Student: The target is a DUF2911 domain-containing protein from Algoriphagus lacus, possibly just one domain of it: MILSNPSQAQHEHHTNSPQAQQDTIKGSIQREVHQLVGENHFTLNYYAPAVRGRMIWGGLVAYDQVWVTGAHRATNVEFTQAIRIDGKVIPAGKYAIFTIPEKKKWILILNTRWDQHLADEYNAAEDVIRLEVKPEKSKEFFERLTYEIQEVSPEEGTIVVSWEKVSVHLDFTNVN

The starting binder is a 64-residue minibinder: MTRRELLRRLQNLGMFLQEFQDDMENMKRMSDEERYRRYRRYLRRYYRYLRRYLRAYYRYLRSR

Where do they meet?

Tutor: Mostly on the target's loops. From the binder's first helix, Arg9 reaches target Asp120, Met15 lies against Trp67, Gln18 and Glu19 hydrogen-bond to Arg54 and His72 respectively, and Asp22 forms a salt bridge with Arg52. From its second helix, Arg45 and Tyr49 hydrogen-bond to target His117 and Asp120 respectively. Every structure and outcome here is computed, with a prediction model's interface score standing in for any measurement.

Student: The first trial swaps binder glutamate 19 to alanine. What happens?

Tutor: The modelled interface deteriorates, so the starting design stays the current lead. Glu19 rests against target His72 and hydrogen-bonds to it, while the variant has no reliable placement. A methyl group probably cannot replace that reach and polarity.

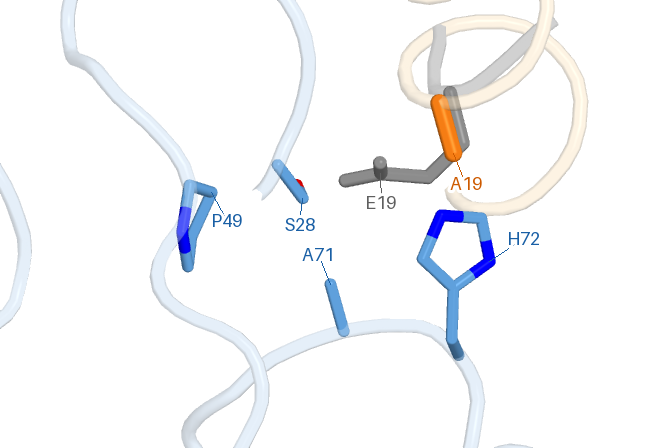
Glutamate 19 to alanine, overlaid on the earlier pose near target Ser28, Pro49, Ala71 and His72, with the old side chain gray, the new orange and the target blue. Only one of the repeated predictions is pictured each time, with dashes for its possible hydrogen bonds; the description keeps to bonds found in a majority of the models.

Student: What about arginine 45 to glutamate?

Tutor: The score is about level, and the swap is not kept. Arg45 hydrogen-bonds to target His117, but the variant's pose is too uncertain to show why reversing the charge matters so little.

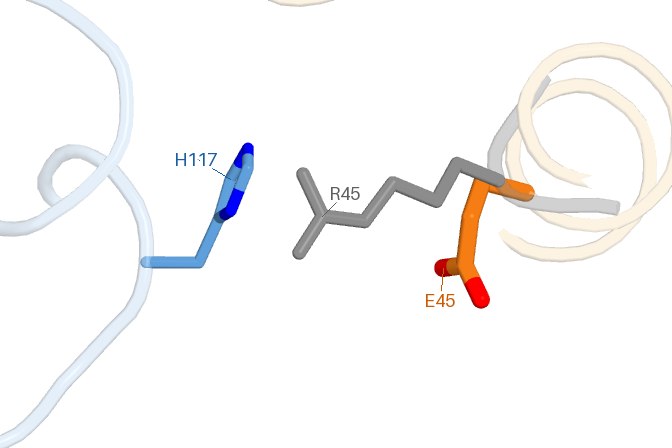
Arginine 45 to glutamate, beside target His117.

Student: And glutamine 11 to alanine with methionine 15 to tyrosine?

Tutor: The calculation favors this pair, which becomes the current lead. Gln11 only grazes the target, whereas Ala11 sits against its Gln65. Where Met15 rests on Trp67, Tyr15 contacts target Leu60, Trp67, Val68 and Leu118, and hydrogen-bonds to Trp67 and the Gly70 backbone. Binder Phe16 and Glu19 gain contacts too. A ring with a hydroxyl plausibly suits this greasy patch with polar edges, though neither swap can take sole credit.

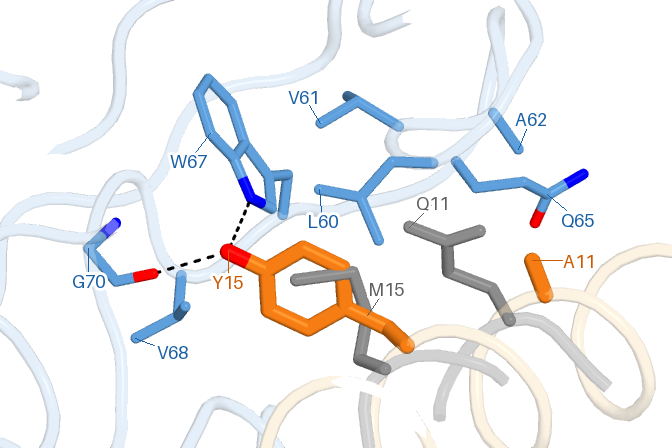
Methionine 15 to tyrosine and glutamine 11 to alanine, near target Leu60, Gln65, Trp67, Val68 and Gly70.

Student: How does tyrosine 49 to isoleucine fare?

Tutor: It is expected to be a much weaker binder and is dropped. Tyr49 lies against target Asp120 and hydrogen-bonds to it. Isoleucine lacks the hydroxyl, which may matter in this design, but no trustworthy pose emerges to confirm that.

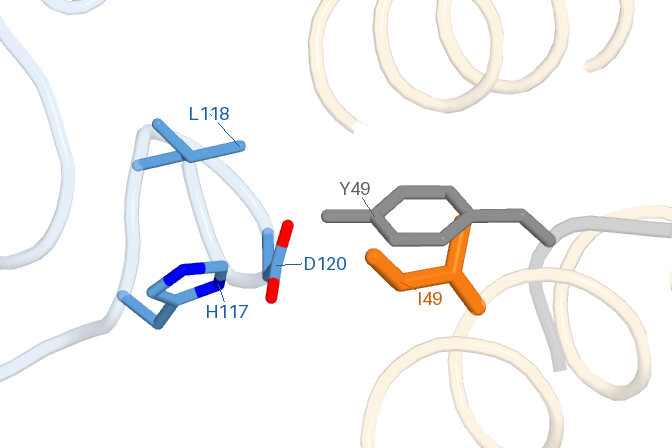
Tyrosine 49 to isoleucine, near target His117, Leu118 and Asp120.

Student: What does arginine 45 to glutamine do?

Tutor: The modelled interface deteriorates sharply, and the current lead stands. Arg45 both leans on target His117 and hydrogen-bonds to it; the variant cannot be placed with confidence. Shorter reach alone is a poor explanation, since the similarly sized glutamate makes little difference in the starting design.

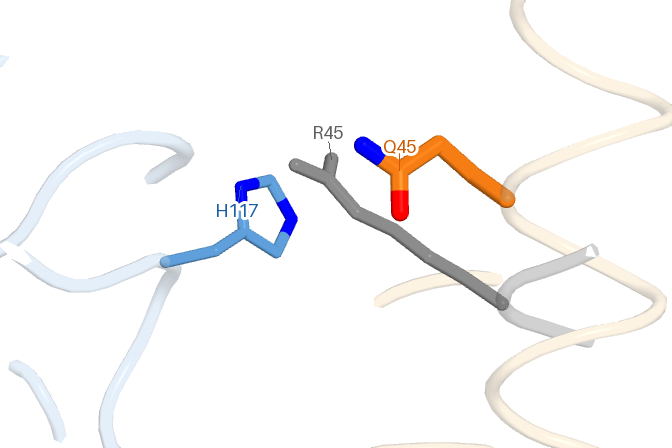
Arginine 45 to glutamine, beside target His117.

Student: And asparagine 26 to phenylalanine?

Tutor: The calculation has no real preference, so Asn26 stays. It hydrogen-bonds to the target's Ser28 backbone, while Phe26 lies against Tyr47, His72 and Arg73 in a different pose. The ring seems to trade one arrangement for another of similar worth.

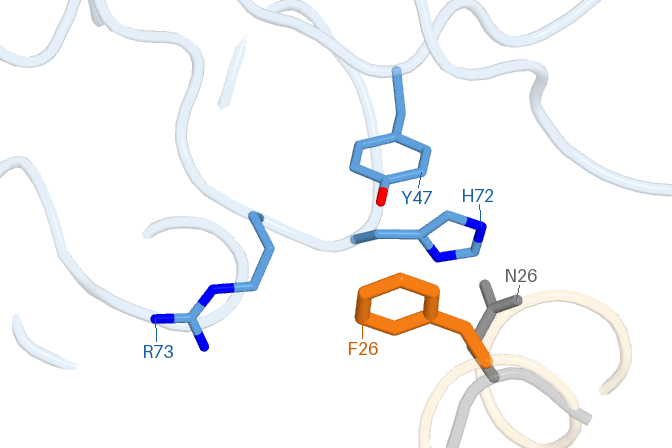
Asparagine 26 to phenylalanine, with the old binder overlaid on the new pose, near target Tyr47, His72 and Arg73.

Student: What about arginine 8 to methionine, tyrosine 15 to leucine and glutamate 19 to glutamine together?

Tutor: That variant is far inferior by the score and is set aside. Arg8 only brushes the target, but Tyr15 bonds to its Trp67 and Gly70, and Glu19 to its His72 and His117. Losing the aromatic ring or the negative charge could be costly, but with combined swaps and no dependable pose, the cause stays open.

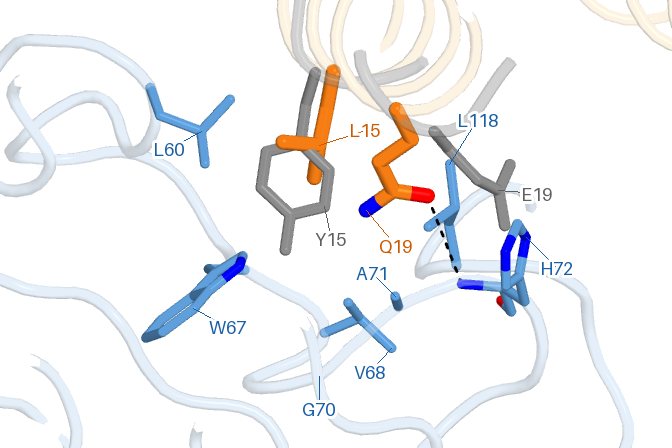
Tyrosine 15 to leucine and glutamate 19 to glutamine, near target Leu60, Trp67, Val68, His72 and Leu118.

Student: And leucine 7 to alanine with tyrosine 49 to histidine?

Tutor: The calculation strongly disfavors them, and neither is kept. Leu7 hardly meets target Gln65, whereas Tyr49 bonds to Asp120, so the shorter histidine is the likelier suspect. The pose is uncertain, however, and the swaps cannot be separated.

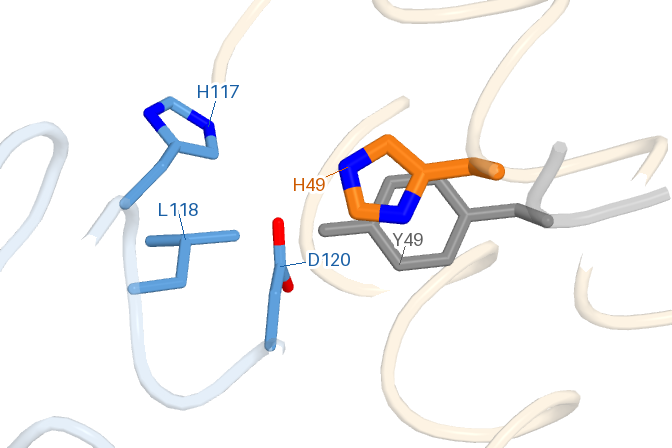
Tyrosine 49 to histidine, near target His117, Leu118 and Asp120.

Student: What comes of glutamate 25 to proline?

Tutor: The modelled interface improves, making this the current lead. Glu25's salt bridge with target Arg52 gives way to Pro25 resting on Lys26, and the pose shifts. Binder Tyr15 gains target Val61 and a bond to the Ala62 backbone, while losing Leu60, Val68 and its bond to Trp67. Proline often bends a helix, which might reseat the binder, but these exchanges do not clearly explain the gain.

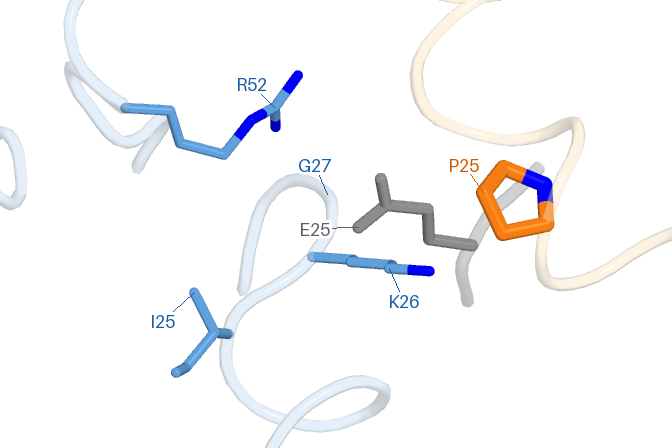
Glutamate 25 to proline, near target Ile25, Lys26, Gly27 and Arg52.

Student: How about glutamate 19 to phenylalanine?

Tutor: A far weaker binder is expected, so Glu19 stays. It hydrogen-bonds to target His72 and His117, and the variant finds no convincing pose. Since both small and bulky nonpolar replacements lose ground, the histidines probably want a polar partner.

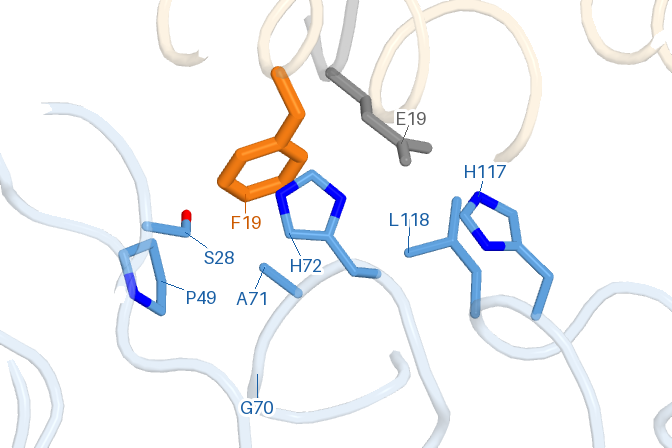
Glutamate 19 to phenylalanine, near target Ala71, His72, His117 and Leu118.

Student: And tyrosine 15 to asparagine?

Tutor: It is inferior by the score and is not adopted. Tyr15 touches target Val61 and Trp67 and bonds to the Ala62 backbone. In a shifted pose, Asn15 bonds to the Val66 and Val68 backbones and touches Trp67, Val68 and Leu118. Other contacts appear, though binder Arg45 stops leaning on His117. Those new bonds apparently cannot make up for a broad aromatic surface.

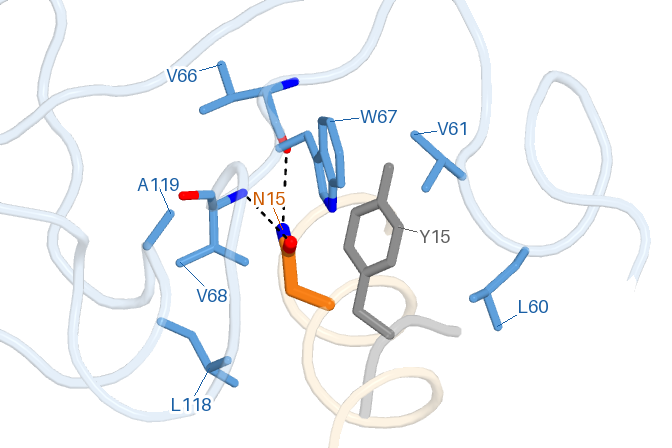
Tyrosine 15 to asparagine, near target Val61, Val66, Trp67, Val68 and Leu118.

Student: What about proline 25 back to glutamate, with arginine 45 to leucine and tyrosine 49 to isoleucine?

Tutor: This combination is superior by the score and becomes the current lead. Glu25 touches target Lys26, as proline does. Leu45 and Ile49 keep their predecessors' packing against His117 and Asp120, without the hydrogen bonds. Binder Arg9 and Asn12 now bond to Asp120, and Arg8 gains Val66 but loses its bond to Tyr122. Tyr15 gives up Val61 and Ala62.

Student: But isn't isoleucine 49 heavily disfavored on its own?

Tutor: Yes, in an earlier lead, so context matters. Perhaps two nonpolar neighbors fit together while the first helix satisfies Asp120, but no single swap can be credited.

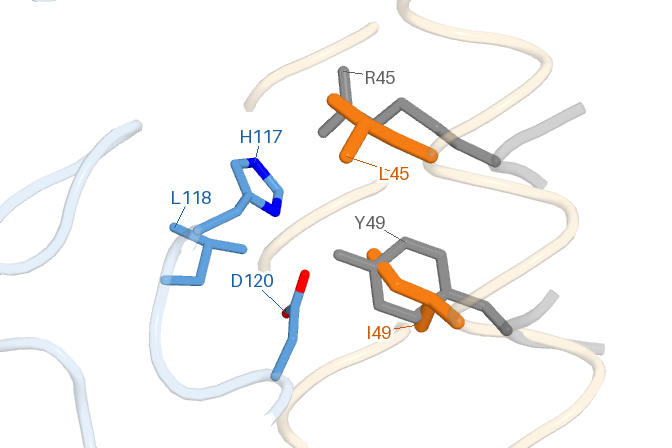
Tyrosine 49 to isoleucine and arginine 45 to leucine, near target His117, Leu118 and Asp120.

Student: What happens with asparagine 26 to aspartate?

Tutor: It is expected to be a stronger binder and takes over as the current lead. Asn26 by now only skims target Gly27. Asp26 nestles against Ile25 and Lys26 and hydrogen-bonds to the Lys26 and Gly27 backbones. A carboxylate accepts bonds from backbone NH groups well, and the nearby lysine may welcome its charge.

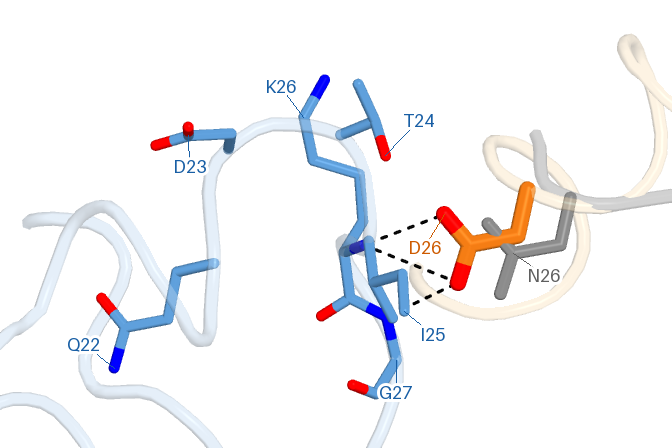
Asparagine 26 to aspartate, near target Thr24, Ile25, Lys26 and Gly27.

Student: And leucine 10 to lysine?

Tutor: The modelled interface is essentially unchanged, and Leu10 stays. Neither side chain holds a lasting contact with the target, which may explain the tolerance. Binder Arg29 and Arg52 gain bonds to the backbones of target Thr24 and Asp120, without evident benefit.

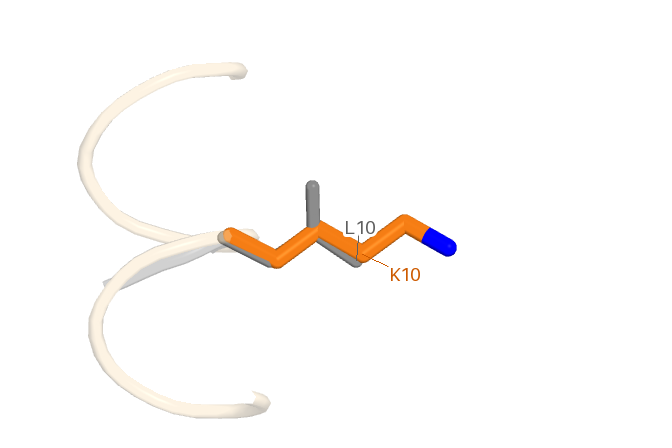
Leucine 10 to lysine, with no target residue close enough to draw.

Student: What does leucine 43 to glycine do?

Tutor: The calculation disfavors it heavily, so it is dropped. Neither residue steadily touches the target, yet binder Arg9 and Ile49 lose their contacts with target Asp120. Glycine probably loosens the second helix or its packing against the first, disturbing the interface from a distance.

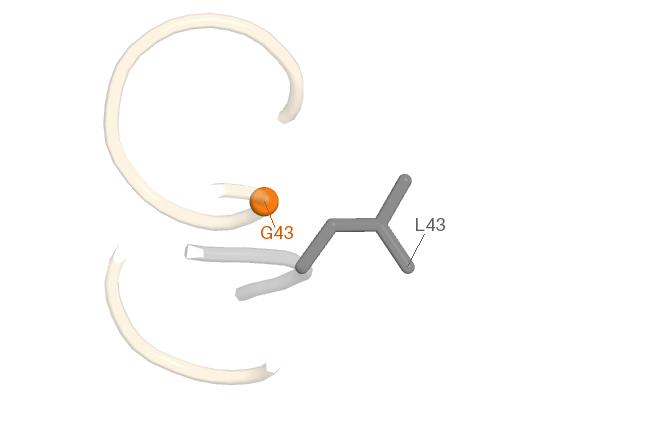
Leucine 43 to glycine, with the old binder overlaid on the new pose and no target residue close enough to draw.

Student: And threonine 2 to alanine, glutamine 18 to valine and tyrosine 39 to methionine?

Tutor: Together they score about the same, and none is kept. Positions 2 and 39 make no steady target contact before or after. Val18 loses glutamine's hydrogen bond to target Arg54 but rests against it and still touches Leu60, so packing may compensate.

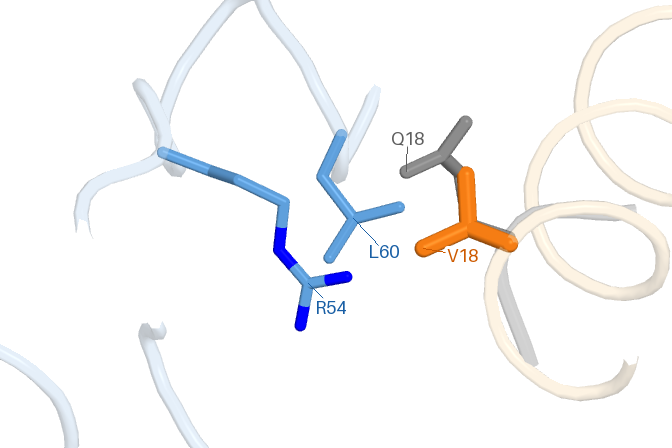
Glutamine 18 to valine, near target Arg54 and Leu60.

Student: Which design is best overall?

Tutor: The one from the aspartate 26 trial, far superior to the start by the score and with a confidently predicted interface. It carries Ala11, Tyr15, Asp26, Leu45 and Ile49: MTRRELLRRLANLGYFLQEFQDDMEDMKRMSDEERYRRYRRYLRLYYRILRRYLRAYYRYLRSR

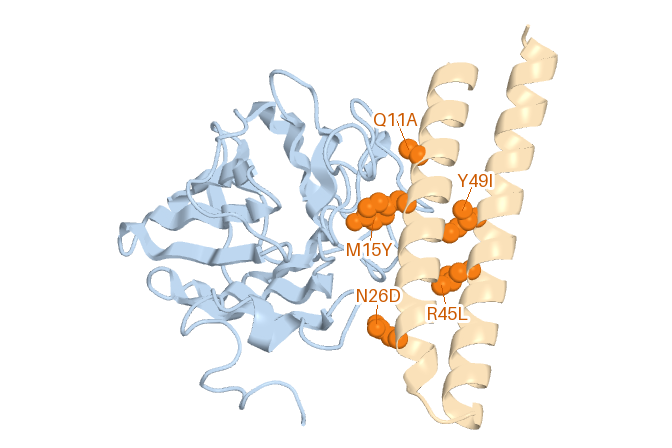
The final complex, with the target pale blue, the binder pale orange and side chains that differ from the start as orange spheres.

Student: So what does this target want from a binder?

Tutor: The predictions favor a first helix that does most of the work. At binder position 15, they favor tyrosine against target Leu60, Trp67, Val68 and Leu118, with Phe16 beside it on His117 and Leu118. They favor acidic side chains further along: Glu19 between target His72 and His117, Asp22 paired with Arg52 and Arg54, and Asp26 on the Lys26 and Gly27 backbones.

Around target His117 and Asp120, the best model has binder Leu45 and Ile49 packing together with hydrogen bonds from Arg9 and Asn12 to Asp120, an arrangement best treated as a set. Binder position 10 looks tolerant, and 18 may be. The predictions argue against nonpolar residues at 19, asparagine at 15, glutamine at 45, isoleucine at 49 on its own, and glycine at 43, even though that position makes no steady contact with the target.